# Designing a minibinder against an Aurantibacter Hpt domain

The starting design was an 89-residue helical minibinder that could not be placed reliably on its target, an Hpt domain-containing protein from Aurantibacter. Every structure and binding outcome here came from prediction, and none was measured.

Target: MASFYSLDKVNDIADNDSDFIKVLVQTFLEEIPEDLEQLSSAVESNNKEAAYQVAHKMKPTIELFGLNYFDELLTIQNWGNKTNTVAQVNSELSKVQQSVTNASTELRKDFNL

Starting design: MSRRERRKREREARKVVFSLLQVMLMAFYDAAGGNPSPEEEKAAQEFLKPAAKVLKPLLAAGIANAELLQYYKDNLPEIKRKIRRAIMQ

Computed backbone of the complex, before any changes:
């Protein structure tokens, strides 16, 4: 039983087609490190517009694989809103980074990728 | 065609398929106000199944379909309106 991801939504969209599910998993694993690096870079450079765009792209993908860090991404996405501090954004980024790392490690193992 | 060229085409096709799925999911979450309920999430997945079935054979044939991706991006506001109507049913 996977503890950091869920394929319930992926299975449903793919109509339980195991070949298509593996393609979606493989592509997630190929794309998410680039997205996470872009998000990290945007936060480090104080680029709120870039952080918004990357977080907005990542949210539905993270949710599709059952990573329950949607609210954390919303905090980063809304960083251009003056109510979020840099400390809050960095804290949420760390949670997202750990969640993605854990889920990716599990997915690679479970799909032999 | 070489093995390297075939693998490159397959990777590009996978990226196009995944990007289309991301665009459709983004449109759905935006239409649901960015925080869908479990019922809205289920409706989203039922709405997206036909699109995924169309994309599967394109991936199997190794065809990158940048035109389809661009069509979805260009028509995103209309797609969001259709999704909102489906959610409210």
């Amino acid at each position: 039983m996977a503890s950091f991801y869920s394929l319930d939504k992926v299975n449903d969209i793919a109509d339980n087609d195991s070949d298509f599910i593996k393609v979606l998993v493989q592509t997630f694993l190929e794309e998410i490190p680039e997205d996470l690096e872009q998000l990290s870079s945007a936060v480090e450079s104080n680029n709120k517009e870039a952080a918004y765009q990357v977080a907005h792209k990542m949210k539905p993908t993270i949710e599709l694989f059952g990573l329950n860090y949607f609210d954390e991404l919303l905090t980063i996405q809304n960083w251009g809103n003056k109510t979020n501090t840099v400390a809050q954004v960095n804290s949420e980024l760390s949670k997202v980074q750990q969640s993605v790392t854990n889920a990716s490690t599990e997915l690679r193992k479970d799909f032999n990728l | 065609m070489s093995r390297r060229e075939r693998r490159k085409r397959e990777r590009e096709a996978r990226k196009v398929v995944f990007s289309l799925l991301q665009v459709m999911l983004m449109a759905f979450y935006d239409a649901a106000g960015g925080n869908p309920s479990p019922e809205e999430e289920k409706a989203a997945q039922e709405f997206l199944k036909p699109a995924a079935k169309v994309l599967k054979p394109l991936l199997a044939a190794g065809i990158a379909n940048a035109e389809l991706l661009q069509y979805y991006k260009d028509n995103l506001p209309e797609i969001k309106r259709k999704i909102r109507r489906a959610i409210m049913q």

## 1. K49→L/A52→S

With K49→L/A52→S applied, predicted binding was reduced. Neither this helix 2 mutant nor its parent docked convincingly, so contacts offered no explanation. The start remained the working design.

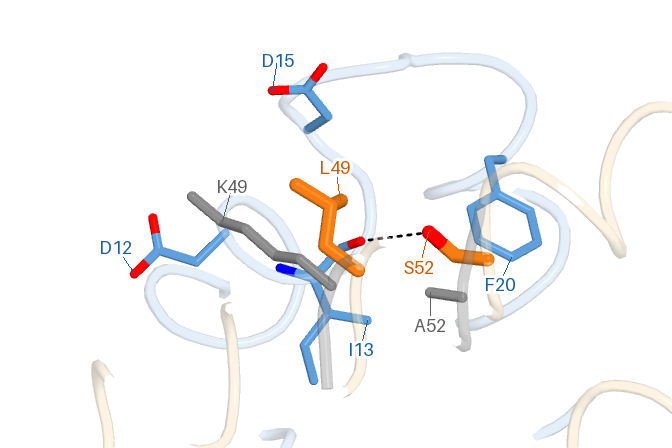
K49→L/A52→S near target D12, I13, D15 and F20, with old side chains gray, new ones orange and target residues blue. In every panel, a dashed line is a polar contact in that particular model; the description keeps to bonds found in a majority of the models.

## 2. K15→R/A52→L/V54→A

K15→R/A52→L/V54→A was computed to be highly favorable, and a defined pose emerged. On helix 1, R15 formed a salt bridge with target E31. On helix 2, L52 lay against target I13 and F20, a hydrophobic patch that plausibly suited its longer side chain. A54 made no lasting contact. Their contributions could not be separated, and all three entered the working design.

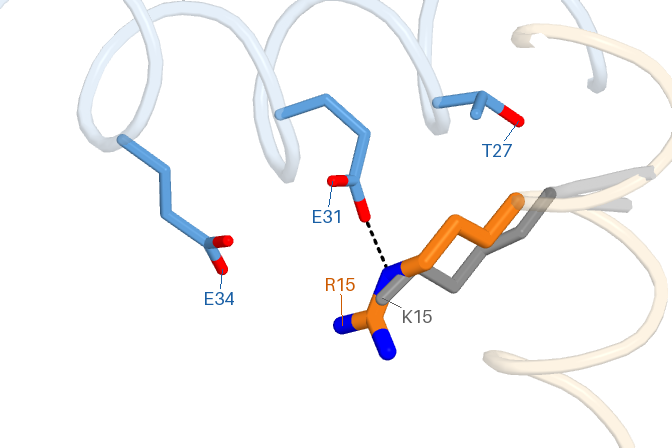
K15→R beside target T27, E31 and E34.

## 3. R14→H/Q22→K/Y29→V

The binder was altered by R14→H/Q22→K/Y29→V, and its predicted grip loosened sharply, leaving no reliable pose. Along helix 1, R14 had paired with target E30, Q22 had hydrogen-bonded to target D35 and T61, and Y29 had covered target P60, E63 and F70. Lost charge, lost ring surface or a lysine near target K57 could each have hurt. The mutant was dropped.

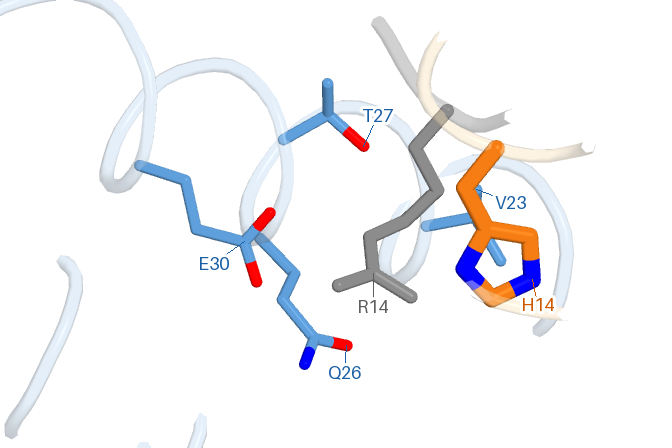
R14→H beside target V23, Q26, T27 and E30.

## 4. F18→Y/L59→I

The F18→Y/L59→I change decreased predicted affinity and was not kept. F18 had nestled among target T27, F28, T61 and F65. Y18 traded the T61 and F65 contacts for target E31, and Q22 lost its hydrogen bond to that threonine. Since I59 preserved the leucine's contacts with target F20 and V23, suspicion fell on the hydroxyl, perhaps ill suited to a largely nonpolar pocket.

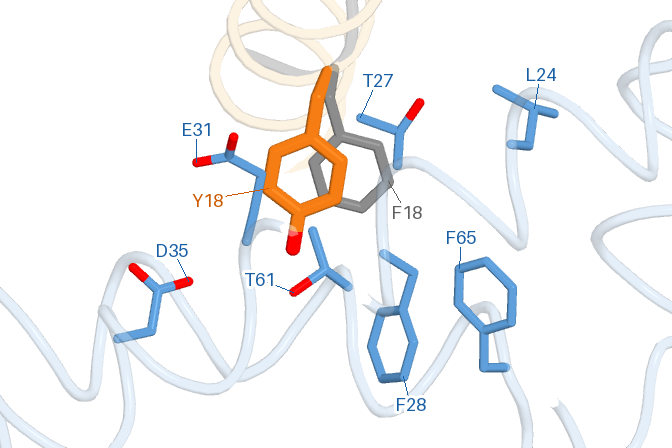
F18→Y among target T27, F28, E31, T61 and F65.

## 5. R11→K/R15→N/L48→D

R11→K/R15→N/L48→D was expected to weaken the complex greatly, and it was discarded. Both arginines had formed salt bridges with target E31, while L48 had touched target I13. The mutant had no dependable pose, possibly because it removed a positive charge facing the glutamate and put a carboxylate beside a hydrophobic residue.

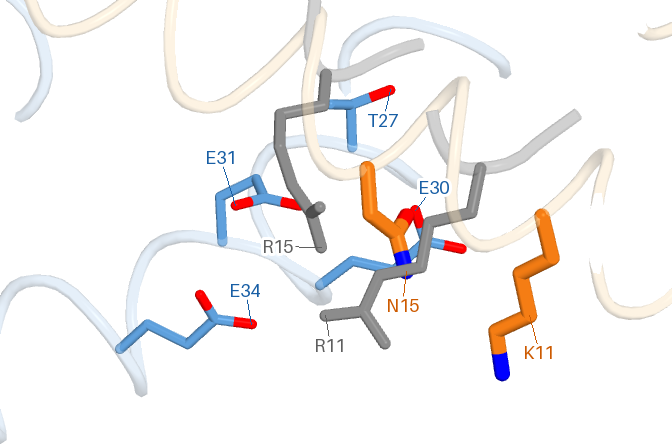
R11→K/R15→N, laid onto the earlier design's pose, near target E30, E31 and E34.

## 6. R15→Y/F18→V/L25→F

With R15→Y/F18→V/L25→F applied, predicted binding fell steeply and docking became uncertain. Tyrosine could not replace the R15 salt bridge to target E31, and valine probably underfilled the F18 pocket. Phenylalanine may also have crowded target P60 and L64, where L25 had rested. The working design stood.

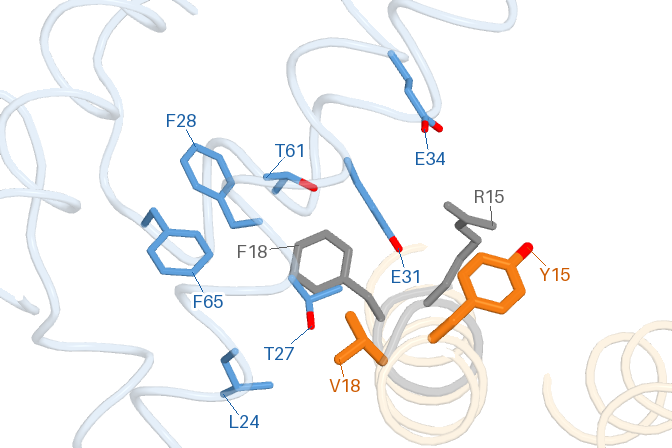
R15→Y/F18→V near target F28, E31, T61 and F65.

## 7. Y29→K/D30→T

Y29→K/D30→T was modelled as strongly unfavorable and was rejected. It removed the ring lying over target P60 and F70, along with the aspartate that hydrogen-bonded to target H56. Either loss might explain why no settled pose remained.

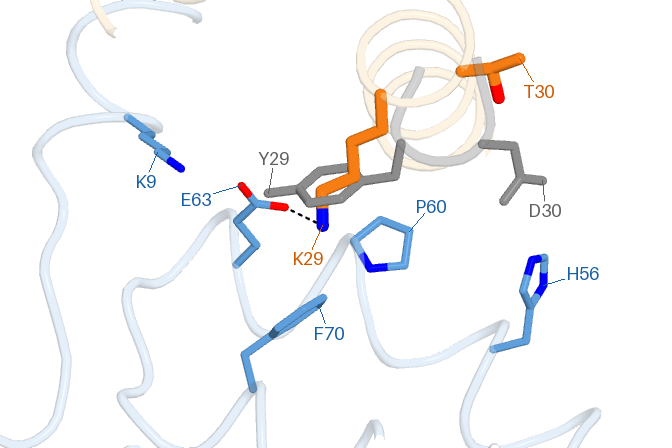
Y29→K/D30→T near target H56, P60, E63 and F70.

## 8. G34→D/Q45→M

After G34→D/Q45→M, the binder's predicted grip tightened. Loop residue G34 had only grazed target F70, whereas D34 leaned on it and formed a salt bridge with target K59. On helix 2, Q45 had brushed target D12, while the more hydrophobic M45 reached target I13. K49 also gained contact with target D15. Either substitution could have helped, and both were carried forward.

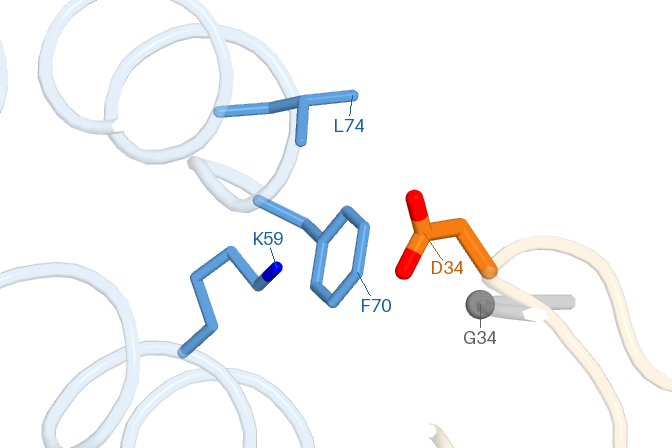
G34→D beside target K59, F70 and L74.

## 9. R11→E/F18→P/L52→I

The R11→E/F18→P/L52→I change cut predicted affinity drastically and left the pose unresolved. R11 had hydrogen-bonded to the backbone of target E30, where glutamate would likely be repelled. Proline removed the pocket-filling ring and probably distorted helix 1, masking any effect of isoleucine against target I13 and F20. None was retained.

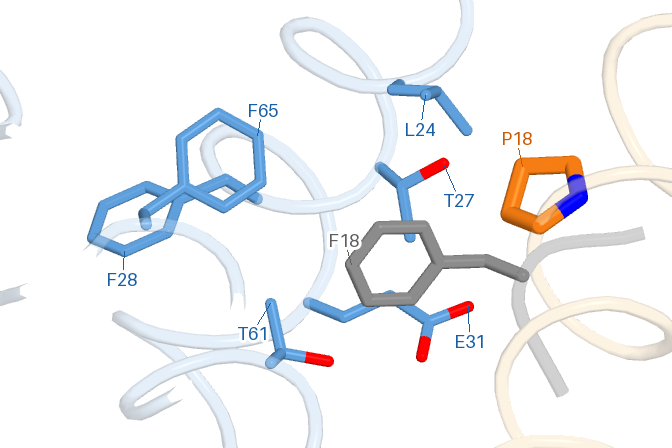
F18→P among target T27, F28, T61 and F65.

## 10. F18→W/M26→Q

F18→W/M26→Q was expected to strengthen the complex, and it became the working design. W18 kept the contacts with target T27, F28, T61 and F65 and, unlike phenylalanine, also reached target E31. M26 had rested against target K57, whereas Q26 hydrogen-bonded to target H56. The broader ring, the new polar bond or both apparently outweighed losses elsewhere, including the M45 contact with target I13.

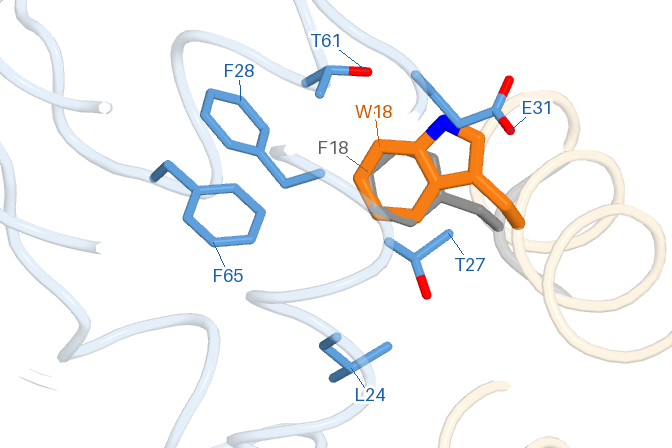
F18→W among target T27, F28, E31, T61 and F65.

## 11. W18→N/K49→R

With W18→N/K49→R applied, predicted binding was greatly reduced, and no credible pose survived. Arginine retained the charge with which K49 had paired with target D12. The likelier cause was therefore the small, polar asparagine replacing tryptophan in the pocket. The mutant was set aside.

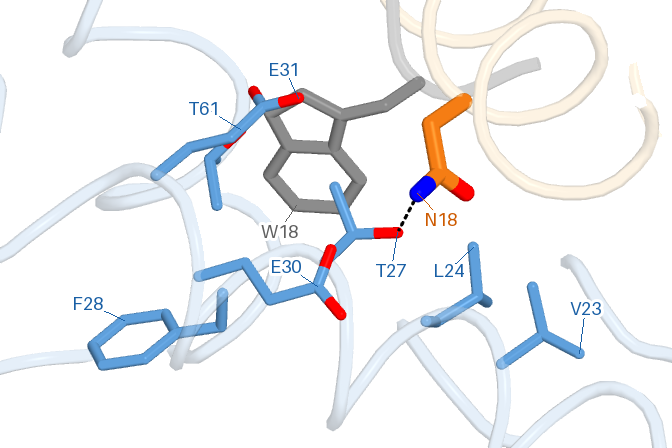
W18→N near target T27, F28, E31 and T61.

## 12. R15→H/D30→G/L55→P

R15→H/D30→G/L55→P was computed to be very unfavorable and was not adopted. H15 offered a hydrogen bond to target E31 in place of salt bridges to target E31 and E34. Both G30 and Q26 lacked the earlier hydrogen bonds to target H56. L55 had only skimmed target F20, but proline there may have disrupted helix 2.

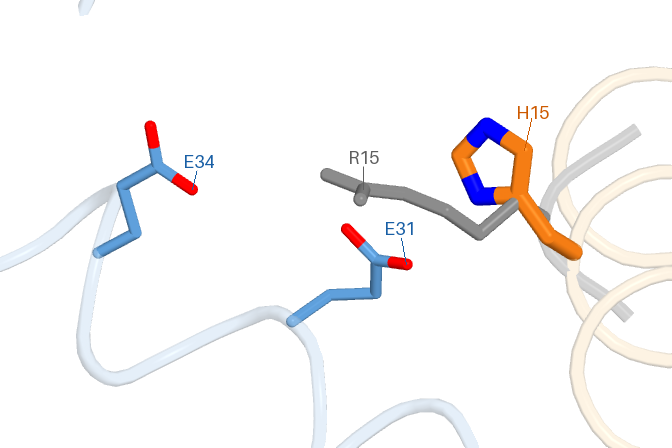
R15→H beside target E31 and E34.

## 13. R15→H/W18→L/Y29→W

R15→H/W18→L/Y29→W loosened the predicted grip severely. H15 made no persistent contact, L18 kept only target T27 from the pocket, and W29 touched target P60 and E63 but missed F70. Lost salt bridges and thinner hydrophobic coverage probably combined. The working design was unchanged.

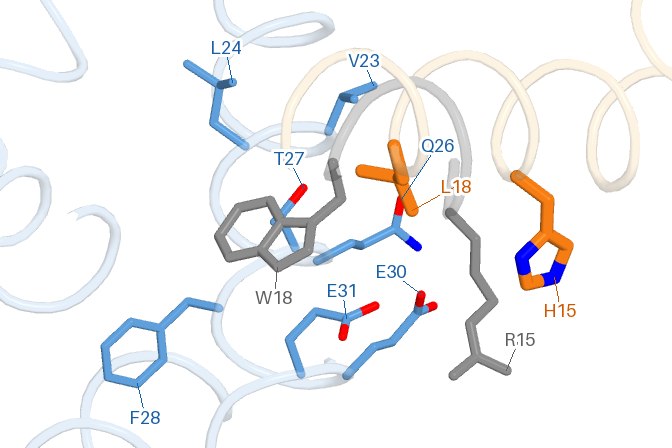
R15→H/W18→L near target T27, F28 and E31.

## 14. E41→I/K56→N

The E41→I/K56→N change lowered predicted affinity substantially and was discarded. On helix 2, I41 still touched target K9 and N56 hydrogen-bonded to target D17, but both former salt bridges were gone. W18 also slipped off target T61. Charge pairing seemed to matter more than relieving the repulsion between E41 and target E63.

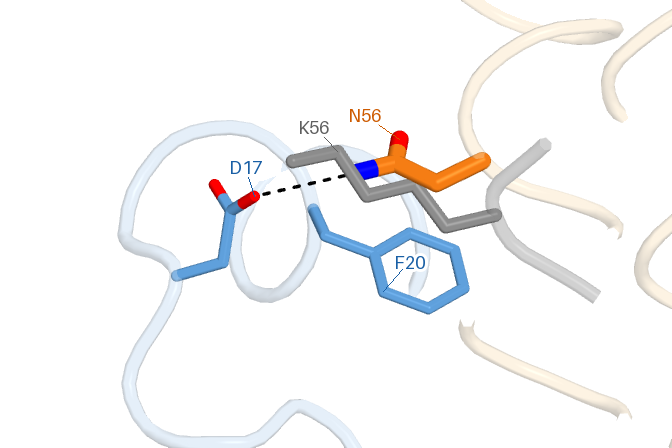
K56→N beside target D17 and F20.

## 15. R11→Y/R14→K/L25→I

R11→Y/R14→K/L25→I was expected to weaken the complex considerably and was rejected. Y11 scarcely reached target E30 and E31, with which R11 had formed salt bridges. K14 kept its pairing with target E30 but lost target Q26, while I25 still met target P60 and L64. The missing charge at position 11 was the clearest suspect.

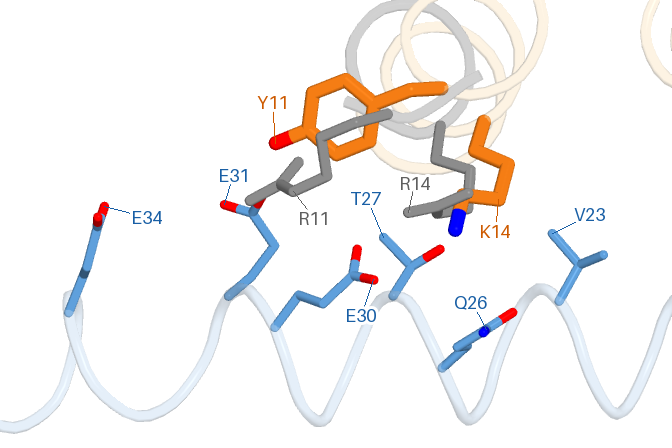
R11→Y/R14→K near target V23, Q26, E30 and E31.

## 16. D34→G/K49→R/L76→E

With D34→G/K49→R/L76→E applied, predicted binding was enhanced. R49 kept the salt bridge to target D12, added a hydrogen bond to its backbone and reached target I13 and D15. M45 regained target I13. G34 gave up the salt bridge to target K59, which was evidently dispensable here, and position 76 on helix 3 stayed off the interface. Arginine's wider contacts were a plausible but unisolated cause. All three were carried forward.

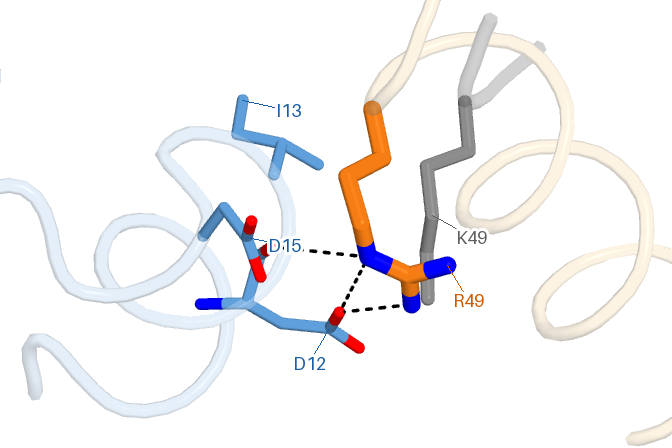
K49→R beside target D12, I13 and D15.

## 17. Y29→W/L52→E

Y29→W/L52→E was modelled as highly unfavorable and was dropped, with no trustworthy pose left. Y29 had covered target P60 and F70, and L52 had covered target I13 and F20. An earlier W29 mutant had still docked, which suggested that the charge on the hydrophobic patch did more harm.

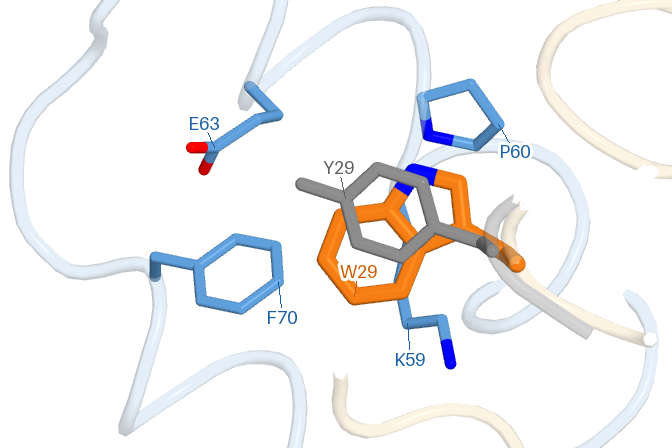
Y29→W near target P60, E63 and F70.

## The best design

Mutant 16 was the best overall, with a confidently modelled interface and far better predicted binding than the start. It carried K15→R/F18→W/M26→Q/Q45→M/K49→R/A52→L/V54→A/L76→E.

Final design: MSRRERRKREREARRVVWSLLQVMLQAFYDAAGGNPSPEEEKAAMEFLRPALKALKPLLAAGIANAELLQYYKDNEPEIKRKIRRAIMQ

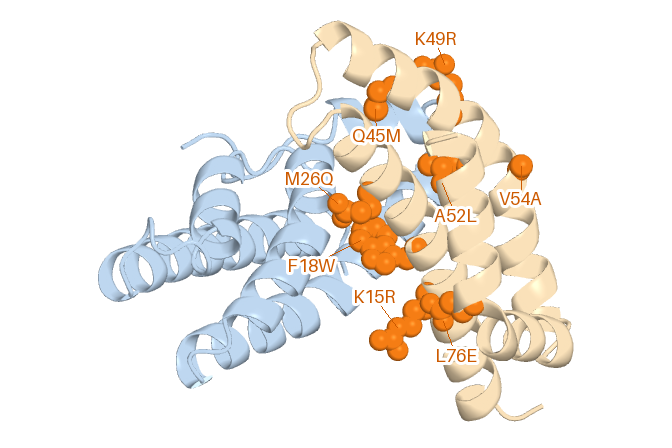
The final complex, with the target pale blue, the binder pale orange and side chains differing from the start as orange spheres.

## What this target wants

The predictions favored hydrophobic anchors bordered by complementary charges, although no substitution was tested alone.

On binder helix 1, they favored tryptophan or phenylalanine at 18, against target T27, F28, T61 and F65, and tyrosine at 29, over target P60 and F70. Arginines at 11, 14 and 15 suited target E30 and E31. Polar Q22 bonded to target T61, and Q26 and D30 to target H56.

On binder helix 2, they favored nonpolar M45, L48, L52 and L59 along target I13, F20 and V23. Around these, E41 paired with target K9, R49 with target D12, and K56 with target D17.

The predictions argued against smaller residues or tyrosine at 18, acids at 48 or 52, prolines within the interface helices, and removing the charges at 11, 15, 41 or 56.